# Helix by helix against an exposed phenylalanine: a binder worked through one swap at a time

The residue to look at first on this target is a phenylalanine on a surface helix, with its ring turned toward the binder. A tyrosine sits next to it in sequence, and more aromatic side chains lie close by on a loop and on neighboring strands. That makes the center of the site greasy, while asparagine, lysine and glutamate side chains add polar and charged spots around it.

The target is a zinc- or iron-chelating protein from Bacteroidota, and the chain shown may be one domain of it. Every structure and every outcome below was computed, not measured in a lab.

Target sequence: MGDSTNICLSCGCCCDGTMIGFVQLDPEELPVLRDLVDVENGNGEGFLLHPCKKFCDGCTIYSRRPKQCALFKCELLKSVEQKELDFDSAVEIVDELKQRRITIEEKLALLQIELPFQSFYFKMVGLKNLFQKSEPASLTQDHMALKSDLEQLDSLLSKRFGVPIL

Starting binder, a three-helix minibinder: SKKEQDVSTSLDYLDELSRLVPPDDPEFQSILREAEEFRNSPVSPGDVGRAERILWKIVKKIRENQ

Predicted starting complex, target first:
Amino acid sequence: MGDSTNICLSCGCCCDGTMIGFVQLDPEELPVLRDLVDVENGNGEGFLLHPCKKFCDGCTIYSRRPKQCALFKCELLKSVEQKELDFDSAVEIVDELKQRRITIEEKLALLQIELPFQSFYFKMVGLKNLFQKSEPASLTQDHMALKSDLEQLDSLLSKRFGVPIL
Amino acid sequence: SKKEQDVSTSLDYLDELSRLVPPDDPEFQSILREAEEFRNSPVSPGDVGRAERILWKIVKKIRENQ
Repeated sequence: MGDSTNICLSCGCCCDGTMIGFVQLDPEELPVLRDLVDVENGNGEGFLLHPCKKFCDGCTIYSRRPKQCALFKCELLKSVEQKELDFDSAVEIVDELKQRRITIEEKLALLQIELPFQSFYFKMVGLKNLFQKSEPASLTQDHMALKSDLEQLDSLLSKRFGVPIL
Repeated sequence: SKKEQDVSTSLDYLDELSRLVPPDDPEFQSILREAEEFRNSPVSPGDVGRAERILWKIVKKIRENQ
């Protein structure tokens, strides 16, 4: 019997870099985690970068997740756990987030906009900054449409997931 | 160069995001020291990724204070 109340098993938006670009790993976990995940080293610290290679239509190491992966709870998960939002409604919200990401990624490619970030989240931070620094009269129709998509994504992330694009 | 511009862009974001964290937070001060060491280092091929990890540490701190 699967855990039908665990929206995170169907979501994946932390593991794919939509909301989190990496987790810092606890030093005491490193010996075990180096056998399970790709650990990036930096200044004596260990990091698990997103998109995570152990994510494949769900986390393939869920029961053995790094502590920092297990500690993160977005507002959507909290709402489902508190029964303020039913599971099917949560799935629809997750699907909306995924579709909004795809739409933005497609427009970025069509407009040949390259952002100097690895994670989707920081690409959105960068894109928001670009629009904040641009004069509105200098934006084409296609760029204005992308700006609107970003604003809608930011609203969704803020209101439903509790992770605004900063 | 393109890489130097990308690193500079990331460091500008660090400055903007840092305004959202209490300045006396010890973990934040440690992140700022890491960033300063990074600013004073020659740019290398991996530096965009390192800049982004520093930005993520700031974001994590901001989210913890919400």

The phenylalanine is the target's Phe122. In the starting model, the binder's helix 3 covered it with Glu52, Leu55, Trp56 and Val59. Arg53 on the same helix lay against the target's Phe22 and Phe47. Helix 1 ran along the target's Pro116 and Phe117 loop and its Asn129 helix, using Asp6, Thr9, Tyr13, Glu16 and Leu17. Helix 2 contributed little beyond Glu34, near the target's Asn43.

## 1. Glu16Asp

This helix 1 swap was predicted to stabilize the complex, so Asp16 joined the baseline. Glu16 had hydrogen-bonded to the target's Asn129, and the shorter Asp16 made no steady contact of its own. The gain therefore can't be read from the contacts. The swap kept the negative charge and only shortened the side chain.

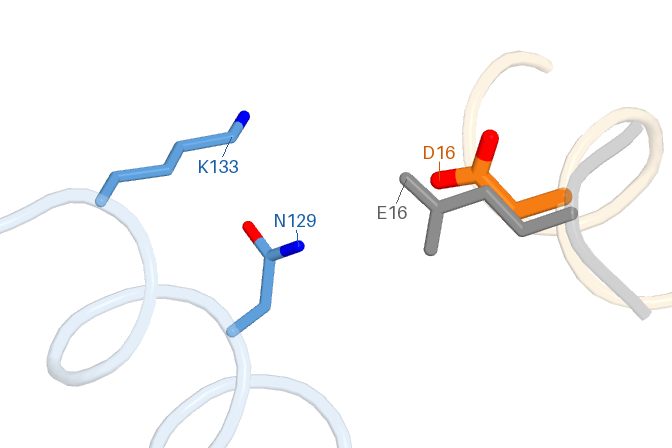
Close-up of Glu16Asp, with the old side chain in gray, the new one in orange, and the target's Asn129 and Lys133 in blue. Here and below, any dashes link polar atoms that lie close in one sampled model; the discussion ignores those that don't recur across predictions.

## 2. Val59Ile

On helix 3, this swap was predicted to leave the stability of the complex about unchanged, and Val59 stayed. Val59 had packed against the target's Tyr121, Phe122 and Leu166. Ile59 kept Leu166 and touched Val125 instead of the two aromatics. Both side chains are apolar and similar in size, which probably explains why the exchange cost little.

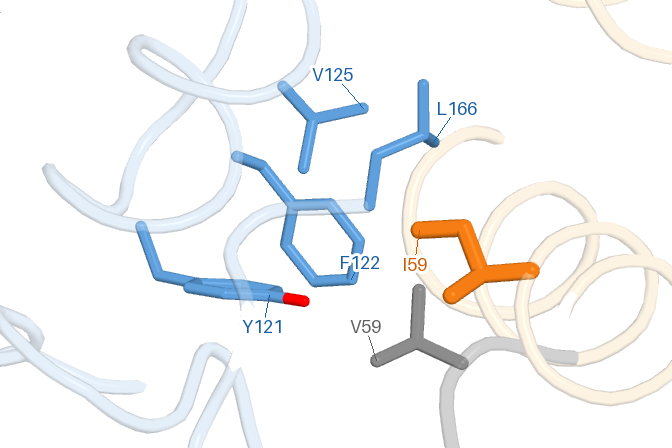
Close-up of Val59Ile beside the target's Tyr121, Phe122, Val125 and Leu166.

## 3. Leu55Trp

The variant was predicted to strongly destabilize the complex, and the baseline kept Leu55. That leucine, in the middle of helix 3, had packed on the target's Phe122. With Trp55 the model gave no reliable placement of the side chain at the interface, so there were no new contacts to compare. Tryptophan is much larger than leucine, and it may simply have been too big for this spot.

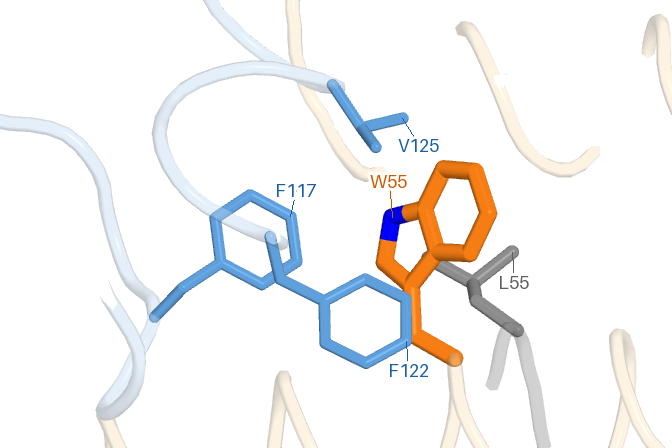
Close-up of Leu55Trp near the target's Phe117, Phe122 and Val125.

## 4. Val59Ala

Here too the complex was predicted to be strongly destabilized, so Val59 remained. In the baseline it packed on the target's Tyr121, Phe122 and Leu166. The variant's interface was not modelled with confidence, so Ala59's contacts are unknown. Alanine offers less apolar surface than valine or isoleucine, and that loss is the likeliest reason, given how easily Ile59 was tolerated.

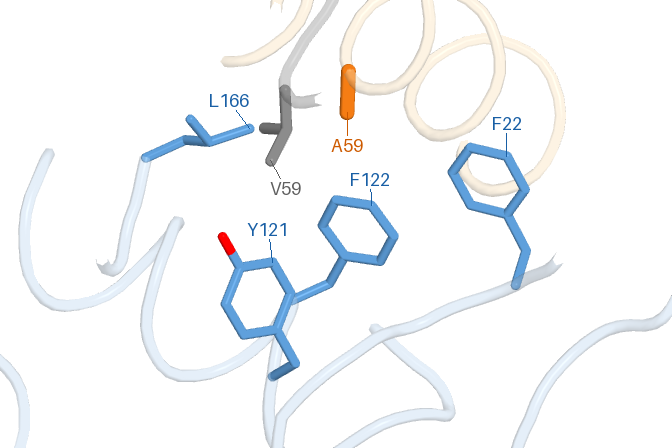
Close-up of Val59Ala, with the target's Phe22, Tyr121, Phe122 and Leu166.

## 5. Tyr13Thr

Replacing this helix 1 tyrosine was predicted to stabilize the complex, and Thr13 entered the baseline beside Asp16. Tyr13 had packed on the target's Phe117, Val125, Gly126 and Asn129, with a hydrogen bond to Asn129. Thr13 kept only Phe117. Meanwhile the binder's Asp16 came to rest against the target's Asn129 and Lys133, and Ser10 reached Phe117. One plausible reading is that the smaller side chain let Asp16 settle beside a lysine of opposite charge.

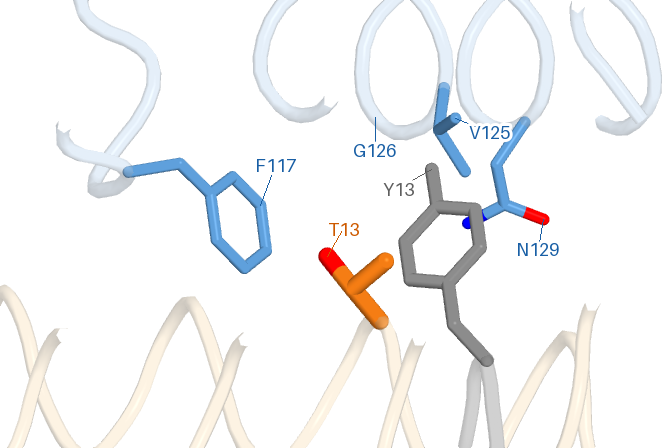
Close-up of Tyr13Thr, showing the target's Phe117, Val125, Gly126 and Asn129.

## 6. Leu20Val

This variant was predicted to strongly destabilize the complex, and Leu20 was kept. Leu20, toward the end of helix 1, had no steady contact with the target, and the model with Val20 gave no dependable interface. Target contacts can't explain the result. Leu20 may matter inside the binder itself, but nothing here shows that directly.

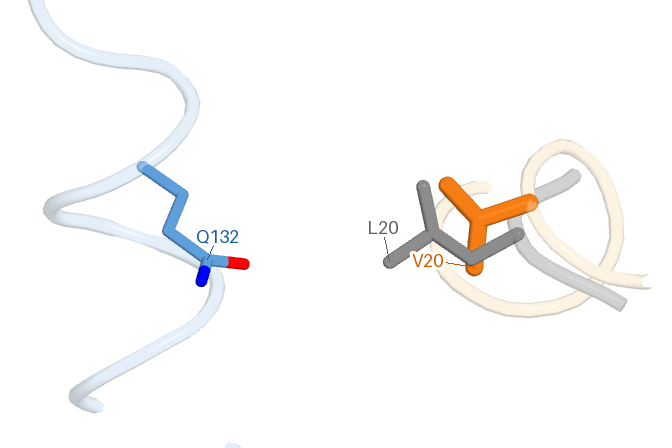
Close-up of Leu20Val, with the variant laid onto the earlier design's pose and the target's Gln132 drawn.

## 7. Ile62Ser

With Ser62 on helix 3, the complex was predicted to be strongly destabilized, so the baseline held on to Ile62. The isoleucine had made only marginal contact with the target's Leu166, and Ser62 made none that lasted. Elsewhere, the binder's Ser10 gained a hydrogen bond to the backbone of the target's Pro116 but lost its packing on Phe117. Swapping an apolar side chain for a small polar one beside a leucine probably hurt, though so slight a contact hardly accounts for so large a drop.

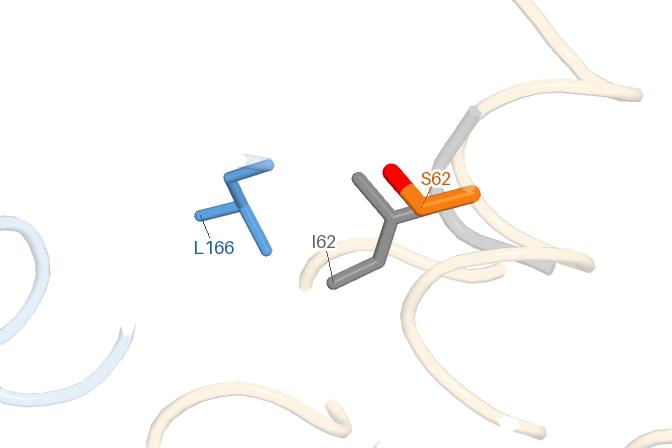
Close-up of Ile62Ser next to the target's Leu166.

## 8. Leu17His

The histidine variant was predicted to strongly destabilize the complex, and Leu17 stayed in place. Leu17 had packed on the target's Asn129 and Leu166. His17 packed on Val125 and Leu166 and even hydrogen-bonded to the backbone of Leu166. In the same model, however, the binder's Asp16 lost its contacts with the target's Asn129 and Lys133. A more polar side chain may suit this largely apolar spot poorly, and the new hydrogen bond evidently did not make up for it.

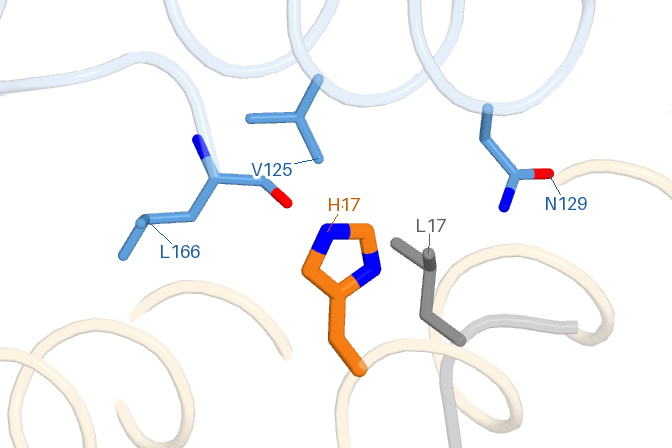
Close-up of Leu17His with the target's Val125, Asn129 and Leu166.

## 9. Thr9Glu

Near the start of helix 1, this swap was predicted to strongly stabilize the complex, and Glu9 joined Thr13 and Asp16 in the baseline. Thr9 had packed on the target's Pro116, and so did Glu9. The only recorded gain was nearby, where the binder's Ser10 now also touched Pro116. Glu9 formed no salt bridge, so the contacts leave most of this large gain unexplained. What the swap added was length and a negative charge.

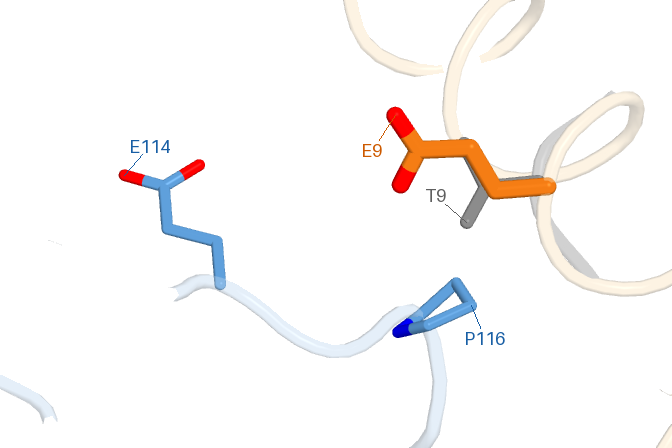
Close-up of Thr9Glu, with the target's Glu114 and Pro116.

## 10. Asp6Thr

The predicted stability of the complex barely moved with this swap, and Asp6 was retained. Asp6 had packed on the target's Pro116, and Thr6 did the same. The charge at this position seems to have mattered little, which fits a contact made with an uncharged proline.

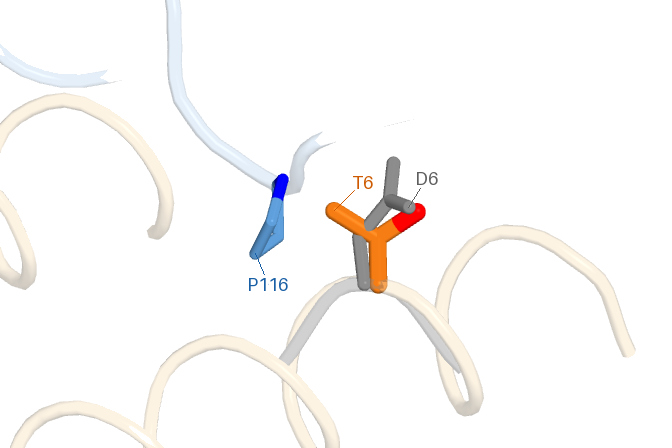
Close-up of Asp6Thr against the target's Pro116.

## 11. Thr13Ala

This variant was predicted to strongly destabilize the complex, so Thr13 stayed. Thr13 had packed on the target's Phe117, while the model with Ala13 gave no trustworthy interface to inspect. Alanine is smaller and lacks the hydroxyl group. Either difference could be responsible, and this result alone can't separate them.

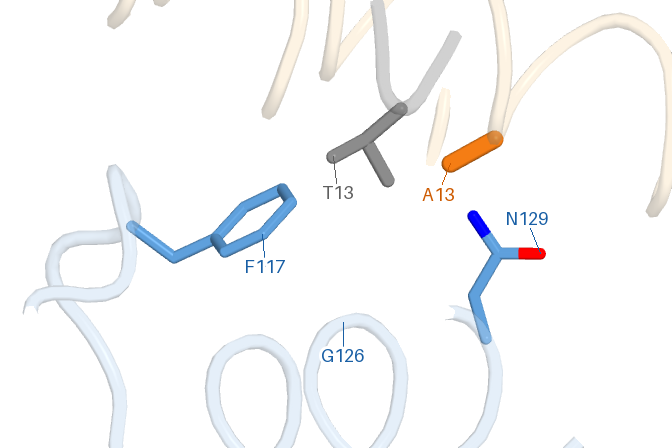
Close-up of Thr13Ala around the target's Phe117, Gly126 and Asn129.

## 12. Glu34Gln

Over on helix 2, the swap was predicted to have next to no effect on the stability of the complex, and Glu34 was kept. Its contact with the target's Asn43 was already marginal in the baseline, and Gln34 made no steady one. Removing the charge probably cost little because the side chain was doing little there.

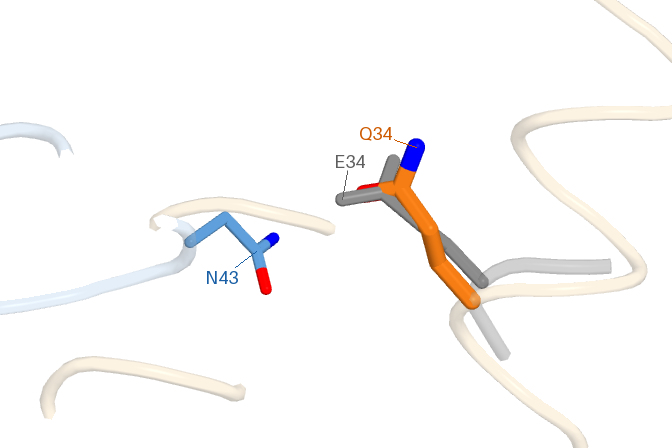
Close-up of Glu34Gln near the target's Asn43.

## 13. Trp56Thr

Taking away this helix 3 tryptophan was predicted to strongly destabilize the complex, and Trp56 remained. It had packed on the target's Phe22, Tyr121 and Phe122. Thr56 touched Phe22 and Phe47 but lost the Tyr121 and Phe122 pair. The binder's Arg53 gained a hydrogen bond to the backbone of the target's Asn41, while Ser10 lost its packing on Pro116 and Phe117. Losing a broad aromatic surface in an aromatic patch is the likely cause.

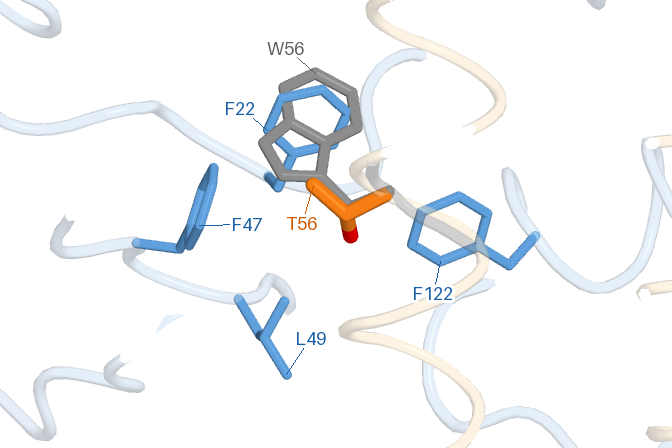
Close-up of Trp56Thr, with the old binder laid onto the new pose and the target's Phe22, Phe47, Leu49 and Phe122 drawn.

## 14. Glu9Ile

Changing Glu9 to isoleucine was predicted to strongly destabilize the complex, so the glutamate stayed. Ile9 still packed on the target's Pro116, just as Glu9 had. The binder's Ser10 lost its contacts with Pro116 and Phe117, and Leu17 lost Asn129. Since touching Pro116 was not enough, the negative charge may be what counts at this position, though no contact shows how.

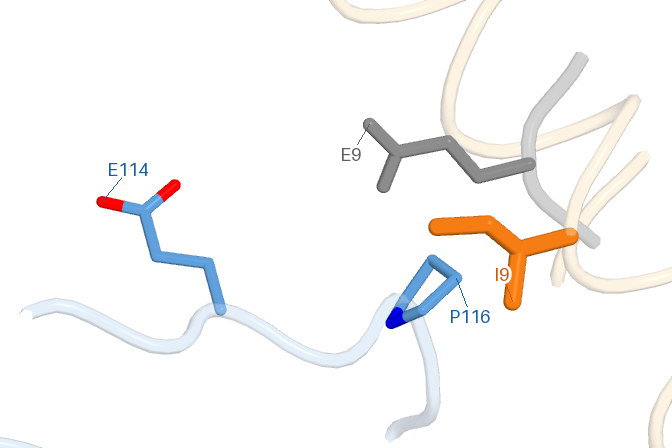
Close-up of Glu9Ile, with the target's Glu114 and Pro116.

## 15. Thr13Ile

For this variant the complex was predicted to be about as stable as before, and Thr13 held its place. Thr13 had packed on the target's Phe117, and Ile13 reached Pro116, Phe117 and Gly126. The wider contact brought no clear predicted benefit. Since an apolar side chain was tolerated, the threonine hydroxyl is probably not essential.

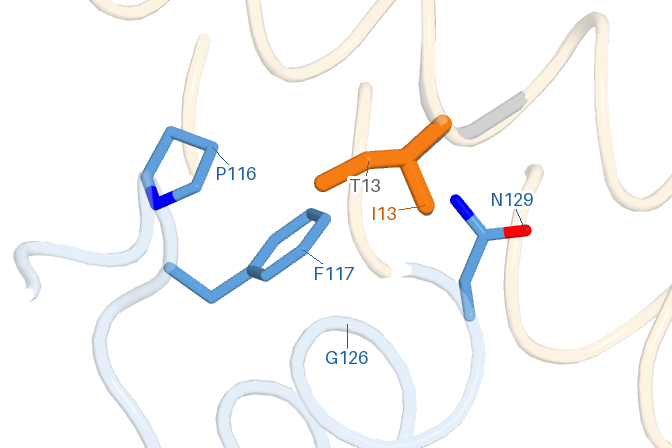
Close-up of Thr13Ile beside the target's Pro116, Phe117, Gly126 and Asn129.

## 16. Leu17Val

Despite being a modest change, this swap was predicted to strongly destabilize the complex, and Leu17 was kept. Val17 still packed on the target's Asn129 and Leu166, as the leucine had. On helix 3, the binder's Glu52 lost Phe22 and Trp56 lost Tyr121. Valine is smaller, so it may have filled the space less well, but the direct contacts do not show it.

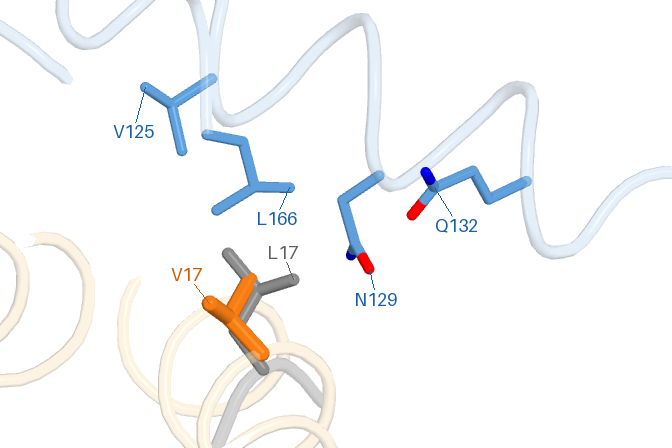
Close-up of Leu17Val with the target's Val125, Asn129, Gln132 and Leu166.

## 17. Glu34Asn

The asparagine variant was predicted to be neutral for the stability of the complex, and the baseline did not change. Glu34 had only brushed the target's Asn43, and Asn34 made no lasting contact. The binder's Trp56 also lost Tyr121 in this model, with no clear penalty. A shorter, uncharged side chain was probably tolerated because so little depended on this position.

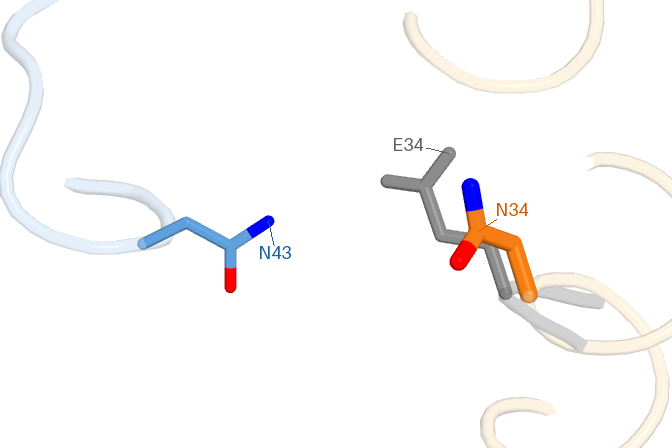
Close-up of Glu34Asn near the target's Asn43.

## The design that came out ahead

The overall best carried Thr9Glu, Tyr13Thr and Glu16Asp, and was predicted to be strongly stabilized relative to the start. In its confidently modelled interface, Asp16 formed a salt bridge with the target's Lys133 and a hydrogen bond to Asn129.

Final binder: SKKEQDVSESLDTLDDLSRLVPPDDPEFQSILREAEEFRNSPVSPGDVGRAERILWKIVKKIRENQ

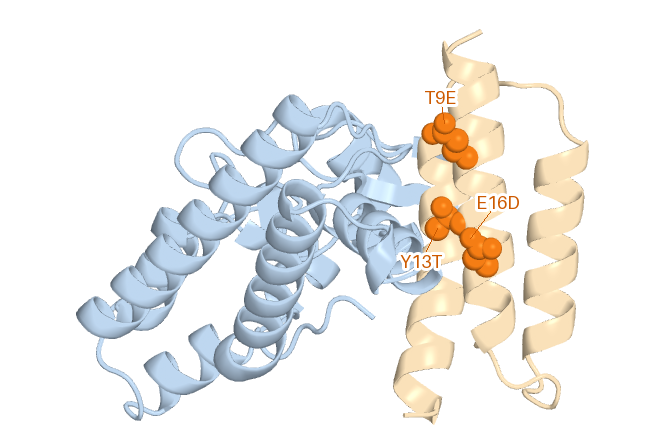
The whole final complex, with the target in pale blue, the binder in pale orange, and the side chains that differ from the start as orange spheres.

## What this target wants from a binder

The predictions favor an apolar helix 3 over the target's Phe122. Position 56 needs a broad aromatic such as tryptophan against Phe22, Tyr121 and Phe122. Position 55 favored leucine over tryptophan. Position 59 accepted valine or isoleucine but not alanine, and position 62 favored isoleucine over serine.

On helix 1, the predictions favor keeping Leu17, since both a polar replacement and a smaller apolar one did badly. Leu20 also looks worth keeping, though not for any contact with the target. Position 13 suited threonine or isoleucine. Tyrosine did less well there and alanine far worse, so neither bulk nor minimal size was the answer.

Negative charge was favored at position 9, for reasons the contacts leave open, and aspartate was favored at position 16, where it can face Lys133. Positions 6 and 34 were forgiving, so they are reasonable places to change for other purposes. Above all, the predictions warn against trimming or polarizing the apolar side chains that face Phe122 and Leu166, and against assuming that more contacts mean a better design.